Nanobody replacements against a VapC family toxin

The target, a type II toxin-antitoxin system VapC family toxin from a Candidatus Pacearchaeota archaeon: MLIDANIFLEVLLQQNKSEQCKKFLREVLERKKLAFISSFTIDSIILSMTRCNIKNEKIRAFIFSLSKYKGLRIYQVSIKDRINALELMEKYSLDYEDSITLQSAFSLKCAQIISFDKHFDKVSEIKREVP

The starting nanobody: QVQLVESGGGLVQAGGSLRLSCTASGYDFLLIQMAWYRQAPGKERELVAAIKINGKTKYADSVKGRFTISRDNTKNTVSLQMDSLKPEDTAVYYCNAKGLDLLSLPDHDFWGQGTQVTVSS

In silico complex, binder last:
Amino acid sequence: MLIDANIFLEVLLQQNKSEQCKKFLREVLERKKLAFISSFTIDSIILSMTRCNIKNEKIRAFIFSLSKYKGLRIYQVSIKDRINALELMEKYSLDYEDSITLQSAFSLKCAQIISFDKHFDKVSEIKREVP
Amino acid sequence: QVQLVESGGGLVQAGGSLRLSCTASGYDFLLIQMAWYRQAPGKERELVAAIKINGKTKYADSVKGRFTISRDNTKNTVSLQMDSLKPEDTAVYYCNAKGLDLLSLPDHDFWGQGTQVTVSS
């Protein structure tokens, strides 16, 4: 399963669904669940944190914390992924961020994207799940 | 551990203004929410205002339009501007912070010692 940015942002910014996201992320932290995060998604989270004026020392602590997630693996988004994502933008009428997330799921052969973004529901090749 | 230091309390006449300030120190936690609570004699502690790290706010109905909460994430400060003060606002005001442990994801509540606000008729 591939984790979208909004799962982490619910916790980091204490959004309405923060507690269910914490429960899911603790399961990944403890290797009770196995998941991927793309390099693009990590940068998307970092940009959101900078827009909230979160200090670099706290952002550094977040990035370091990902190395402690025993069930999490990082997928490095390729140039080919970026080119293919443009085709997905057109095919599914998705924005670029959603399209690169979808392309990453295809490259990983993940059947599931964990996200609150209902735009993924248009894609029959994957199942969107919530925590 | 997070330490919270409040300032700005005091005695003021009804209709006046005060500004409370609270500075957090603690480098192991992300302060995902900061808040002001108050407790009047013989009453339970109640939320006055809260502000999340993304700037979203929440107010008790009794203070809406009169009080303004703000935070500065670069200084780890939260402030409460209290305008049009009423005798009913008399209480000890407590700074609260919710800290997320980024390494294990539990959150923790931290409390200041409180600052007295007294509004005279």
């Amino acid at each position: 399963m591939l984790i979208d940015a909004n799962i982490f942002l619910e916790v980091l910014l204490q959004q309405n669904k923060s507690e269910q996201c914490k429960k899911f992320l603790r399961e990944v932290l403890e290797r009770k669940k196995l998941a991927f995060i793309s390099s693009f998604t990590i940068d998307s989270i970092i940009l959101s944190m900078t827009r909230c004026n979160i200090k670099n020392e706290k952002i550094r602590a977040f990035i370091f914390s990902l190395s402690k997630y025993k069930g999490l693996r990082i997928y490095q988004v390729s140039i080919k992924d970026r080119i293919n994502a443009l085709e997905l933008m057109e095919k599914y009428s998705l924005d670029y961020e959603d399209s690169i997330t979808l392309q990453s799921a295809f490259s990983l052969k993940c059947a599931q994207i964990i996200s609150f973004d209902k735009h993924f529901d248009k894609v029959s090749e994957i199942k969107r799940e919530v925590p | 551990q997070v330490q919270l230091v409040e300032s700005g309390g005091g005695l003021v006449q009804a209709g006046g203004s005060l500004r409370l300030s609270c500075t957090a120190s603690g480098y192991d936690f992300l302060l995902i929410q900061m808040a002001w609570y108050r407790q009047a004699p013989g009453k339970e502690r109640e939320l006055v205002a809260a502000i999340k790290i993304n700037g979203k706010t929440k107010y008790a109905d009794s203070v809406k339009g009169r009080f303004t909460i703000s935070r500065d994430n670069t200084k780890n400060t939260v402030s409460l501007q209290m305008d049009s003060l009423k005798p009913e606002d008399t209480a000890v005001y407590y700074c609260n912070a919710k800290g997320l442990d980024l390494l294990s994801l539990p959150d923790h509540d931290f409390w200041g010692q409180g600052t007295q606000v007294t509004v005279s008729s």

The site spans target helices bearing Leu12, Lys22, Arg26, Lys58 and Phe62, and loops bearing Gln14 and Ile54. Numbering runs sequentially along each chain, without an antibody scheme. All structures and binding changes here are computed, not measured in a laboratory. Each design is compared with the baseline, the best so far.

1. How does p.Leu30Phe bind compared with the baseline? It is predicted to bind about as well and is not kept. In the binder's CDR1, Leu30 packs against target Leu12, Ile54 and Lys58, and the larger ring also reaches Met49. The binder's CDR3 meanwhile gains a hydrogen bond to target Arg26 but loses one to Ser65 and its packing on Phe64, perhaps cancelling any benefit.

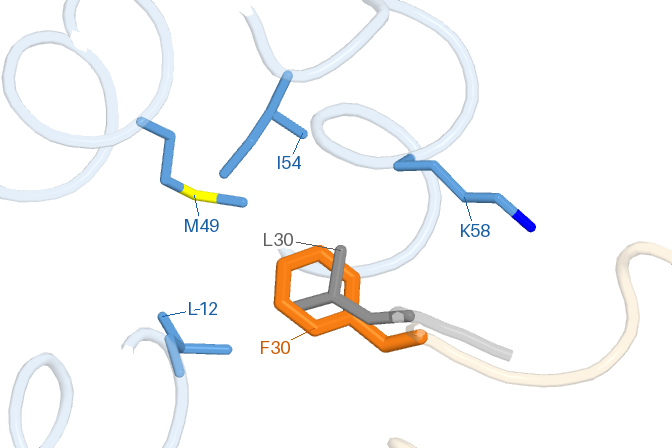
The p.Leu30Phe replacement, old side chain gray and new orange, with target Leu12, Met49, Ile54 and Lys58 in blue. These views use one predicted model apiece and draw its polar contacts as dashes; the text counts only contacts that most of the models share.

2. Would p.Leu102Ile hurt how the binder sticks? No, it is predicted to help, and this design becomes the baseline. Both side chains pack from CDR3 against target Ala61 and Phe62, while a backbone hydrogen bond to Ser65 disappears. Isoleucine branches closer to the backbone and may fit this greasy patch better, but the contacts alone do not explain the gain.

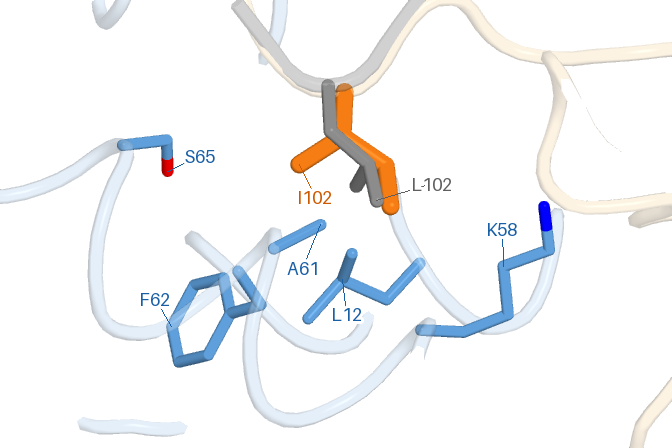
The p.Leu102Ile replacement beside target Ala61, Phe62 and Ser65.

3. If we make p.Lys98Glu, do we lose affinity? Yes, predicted affinity falls sharply, so the baseline stays. Lys98 in the binder's CDR3 only grazes target Gln14, yet reversing its charge leaves no reliable bound pose. So faint a contact does not account for the loss.

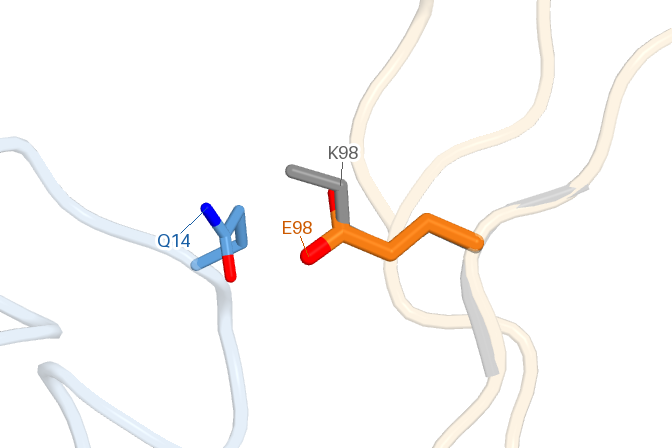
The p.Lys98Glu replacement on the baseline's pose, with target Gln14.

4. Would p.Ile53Val hurt the binder's grip? Yes, it is expected to weaken binding greatly and is dropped. Ile53 in CDR2 rests against target Leu13 and Ile54, whereas the variant finds no convincing placement. Valine is one carbon smaller and may fill this hydrophobic spot poorly.

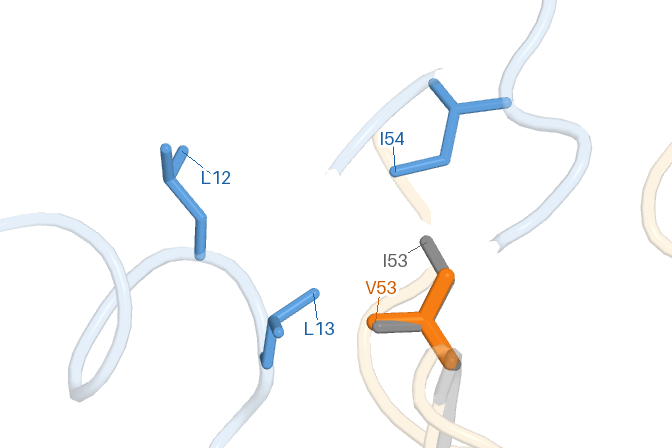
The p.Ile53Val replacement on the baseline's pose, with target Leu12, Leu13 and Ile54.

5. How does p.Ser104Phe compare with the baseline? It is predicted to bind far more weakly and is discarded. Ser104 in the binder's CDR3 lightly brushes target Arg26 and Leu29, and with phenylalanine the complex has no dependable arrangement. The ring might disturb the loop in this particular design, but the contacts establish no cause.

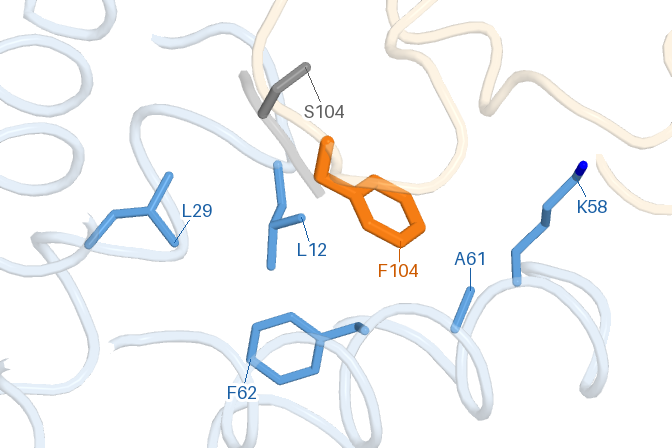
The p.Ser104Phe replacement on the baseline's pose, with target Leu12, Leu29, Ala61 and Phe62.

6. Would p.Leu30Phe hurt binding now that the binder carries Ile102? Yes, it is predicted to hurt, and Leu30 stays. The ring again adds target Met49 to the leucine's contacts, but binder framework residue Asn73 stops packing on target Asn53. In both settings, the extra bulk seems to cost contacts elsewhere.

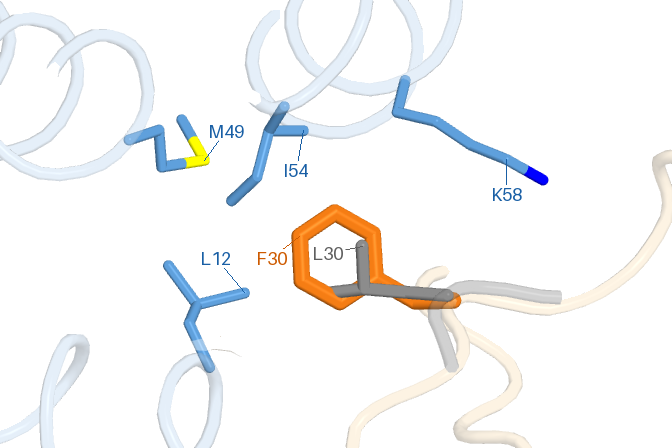
The p.Leu30Phe replacement among target Leu12, Met49, Ile54 and Lys58.

7. If we make p.Lys52Tyr, is affinity lost? Yes, computed affinity drops steeply, and the baseline stands. Lys52 in CDR2 lies against target Gln14 and hydrogen-bonds to its backbone, while the tyrosine variant cannot be placed with confidence. A rigid ring probably cannot imitate a flexible chain that delivers an amino group to the backbone.

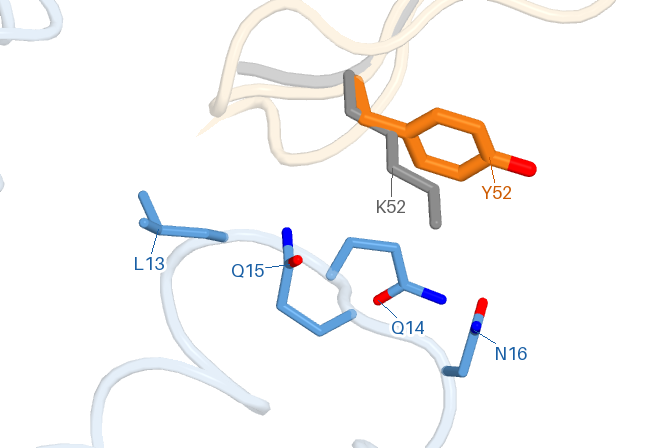
The p.Lys52Tyr replacement on the baseline's pose, with target Leu13, Gln14, Gln15 and Asn16.

8. Would p.Leu100Glu/p.Asp107Met loosen the binder's hold? Yes, predicted binding is much weaker, so neither is kept. In the binder's CDR3, Leu100 packs on target Val11 and Leu12, and Asp107 forms a salt bridge with Lys22 while sitting near the like-charged Glu19. The variant has no trustworthy pose. Putting charge on a hydrophobic patch or removing the salt bridge could each be responsible.

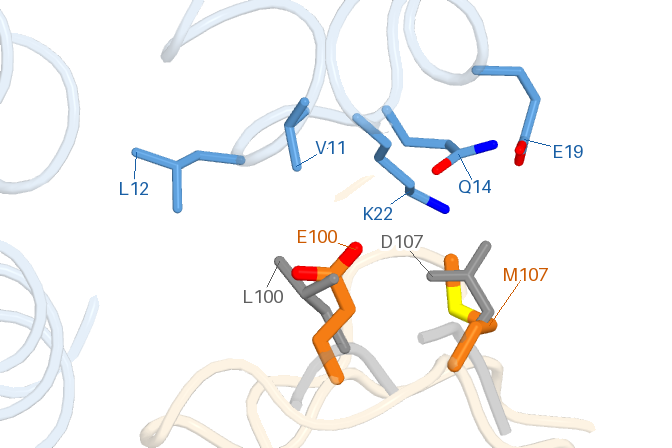
The p.Leu100Glu/p.Asp107Met replacements on the baseline's pose, with target Val11, Leu12, Glu19 and Lys22.

9. How does p.Asp101His/p.Leu103Pro bind relative to the baseline? It is modelled as far weaker, and both replacements are set aside. Binder Asp101 has no consistent target contact, and Leu103 leans on target Ser65. No clear binding mode survives the change. Proline restricts the backbone and could reshape CDR3, though its effect cannot be separated from the histidine's.

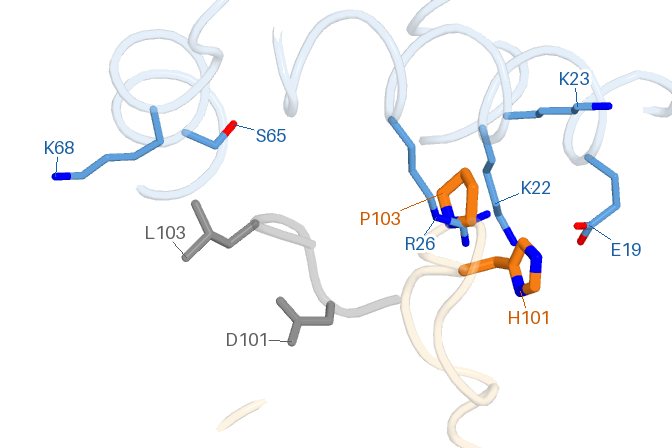
The p.Asp101His/p.Leu103Pro replacements on the baseline's pose, with target Lys22, Arg26, Ser65 and Lys68.

10. Would p.Asp107Glu hurt how the binder sticks? Yes, it is predicted to hurt badly, and aspartate remains. Binder Asp107 pairs with target Lys22, close to Glu19. Glutamate keeps the charge yet yields no reliable pose. Its extra carbon may misalign the salt bridge or worsen repulsion from Glu19.

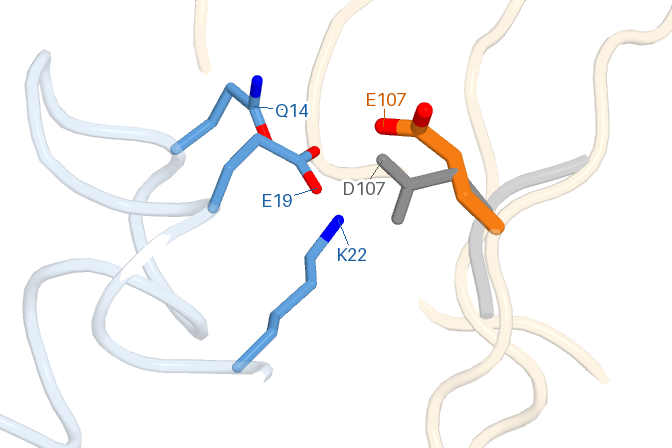
The p.Asp107Glu replacement on the baseline's pose, with target Gln14, Glu19 and Lys22.

11. If we make p.Ile32Val/p.Asn54Thr, do we lose affinity? No, we gain predicted affinity, and both enter the baseline. Val32 in CDR1 preserves the isoleucine's packing on target Gln14. In CDR2, Asn54 only skims target Leu13, Gln15 and Cys52, whereas Thr54 packs on Leu13, although binder Lys52 loses its packing on Gln14. Threonine's methyl group plausibly suits the leucine, but neither replacement can be credited alone.

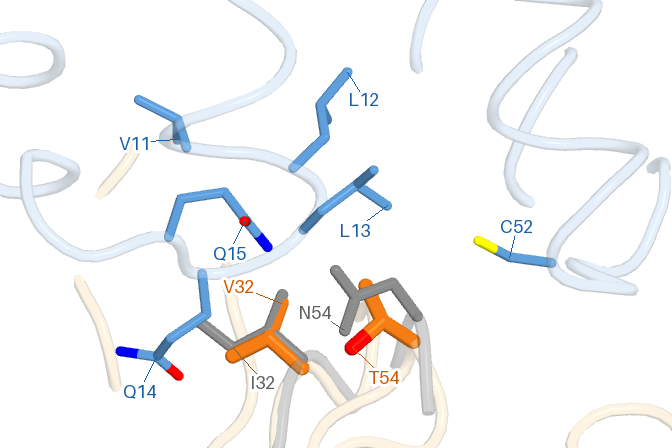
The p.Ile32Val/p.Asn54Thr replacements near target Leu13, Gln14, Gln15 and Cys52.

12. Would p.Tyr27Leu/p.Phe29Leu hurt the binder's grip? Yes, it is expected to weaken binding severely and is not adopted. Both CDR1 residues hydrogen-bond through their backbones to target Lys58, and the variant has no convincing placement. Leucine has the same backbone atoms, so one or both rings may serve to hold the loop in shape.

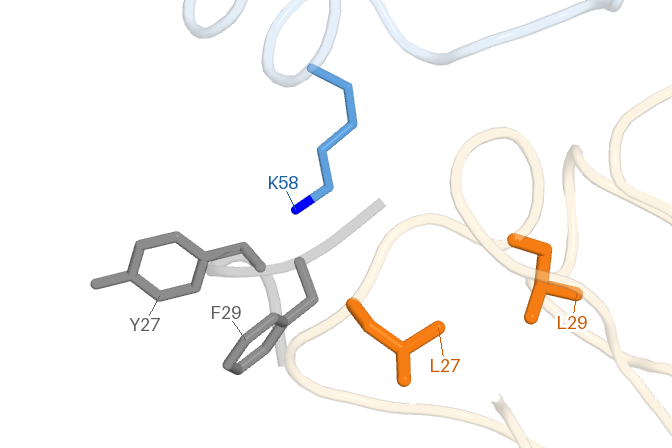
The p.Tyr27Leu/p.Phe29Leu replacements on the baseline's pose, with target Lys58.

13. How does p.Pro106Glu compare with the baseline? It is predicted to bind more tightly and becomes the new baseline. This CDR3 position makes only glancing contact with target Arg26 before and after, and binder Ile102 loses some packing on target Lys58. A negative charge near arginine or a freer backbone might help, but no new salt bridge explains the gain.

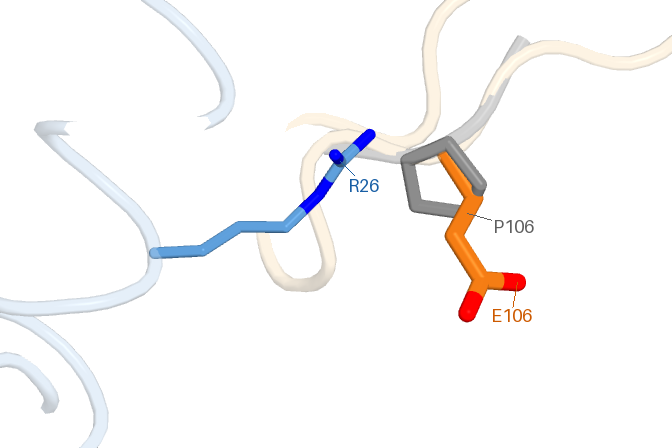
The p.Pro106Glu replacement near target Arg26.

14. Would p.Phe29Tyr hurt how the binder sticks? No, it is predicted to have no real effect, and Phe29 stays. Tyrosine retains both the aromatic ring and the backbone hydrogen bond to target Lys58, and its hydroxyl adds no target contact.

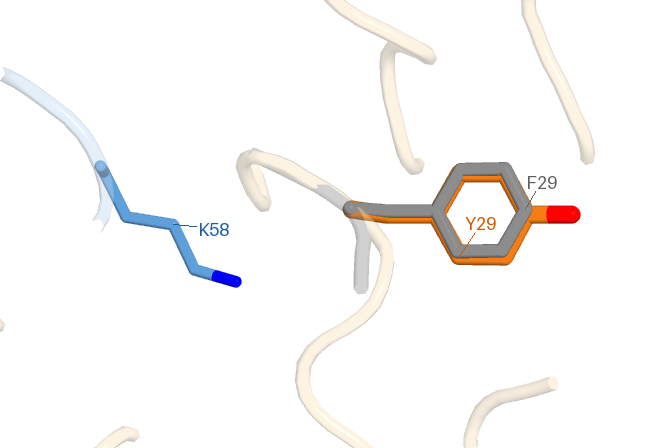
The p.Phe29Tyr replacement near target Lys58.

15. If we make p.Leu30Lys, do we lose affinity? Yes, computed affinity falls heavily, so leucine is retained. Binder Leu30 nestles among target Leu12, Ile54 and Lys58, and with lysine no dependable pose emerges. A positive charge is probably costly between hydrophobic side chains and beside another lysine.

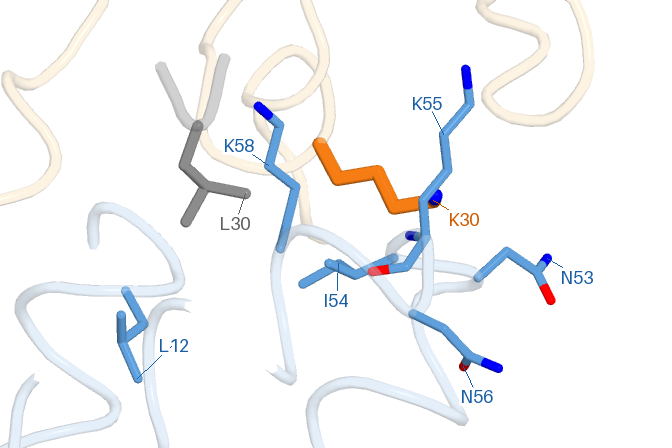
The p.Leu30Lys replacement on the baseline's pose, with target Leu12, Ile54, Lys55 and Lys58.

16. Would p.Gln33Arg/p.Ser104Phe weaken the binder's hold? No, predicted binding holds steady, and the baseline is unchanged. In the binder's CDR1, Gln33 has no lasting contact and Arg33 just brushes target Gln14. Binder residue 104 grazes target Arg26 as either serine or phenylalanine. The contrast with design 5 suggests that tolerance of Phe104 depends on Arg33, on the replacements adopted since, or on both.

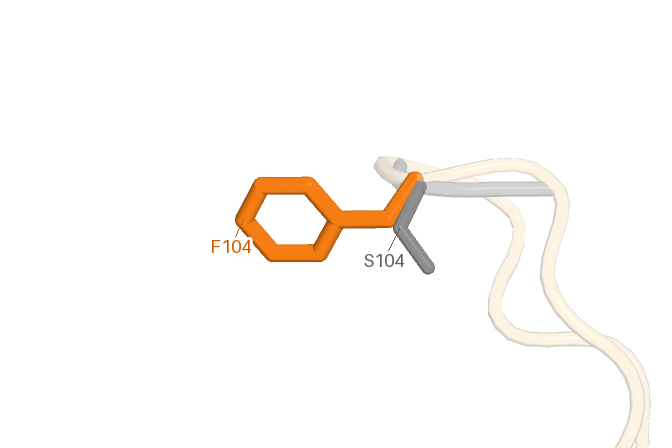
The p.Ser104Phe replacement, with no target residue near enough to be drawn.

The best overall is design 13, carrying p.Ile32Val/p.Asn54Thr/p.Leu102Ile/p.Pro106Glu. It is predicted to bind far better than the starting nanobody, with moderate confidence in the modelled interface.

Its sequence: QVQLVESGGGLVQAGGSLRLSCTASGYDFLLVQMAWYRQAPGKERELVAAIKITGKTKYADSVKGRFTISRDNTKNTVSLQMDSLKPEDTAVYYCNAKGLDILSLEDHDFWGQGTQVTVSS

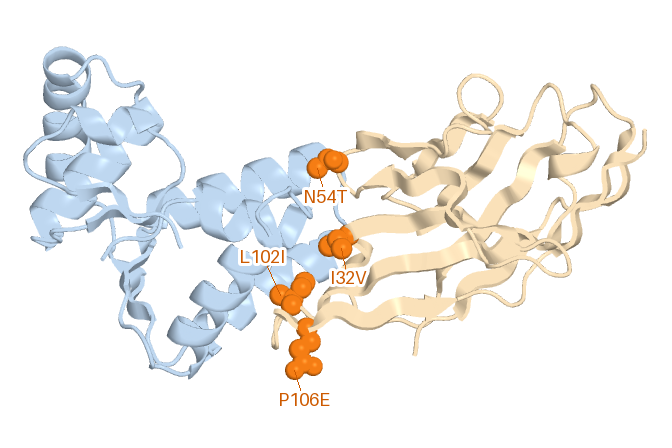
The final complex, target pale blue and binder pale orange, with side chains that differ from the start as orange spheres.

Against this target, the predictions favor closely fitted aliphatic side chains: binder Leu30 on target Leu12 and Ile54, Ile53 on Leu13 and Ile54, Leu100 on Val11 and Leu12, and Ile102 on Ala61 and Phe62. Binder Leu105, never varied, adds packing on target Leu25 and Arg26. Around this core they favor binder Lys52 and Lys98 beside target Gln14, the short Asp107 opposite Lys22, and Glu106 near Arg26. They also favor Val32 and Thr54 as a pair, and keeping the CDR1 aromatics by target Lys58, with phenylalanine or tyrosine at binder position 29.

They argue against charge on the hydrophobic patches and, in the binder, against enlarging Leu30, shortening Ile53, lengthening Asp107, putting a ring at 52 or reversing the charge at 98. Pro103, tried only with His101, is suspect, and Phe104 is at best tolerated.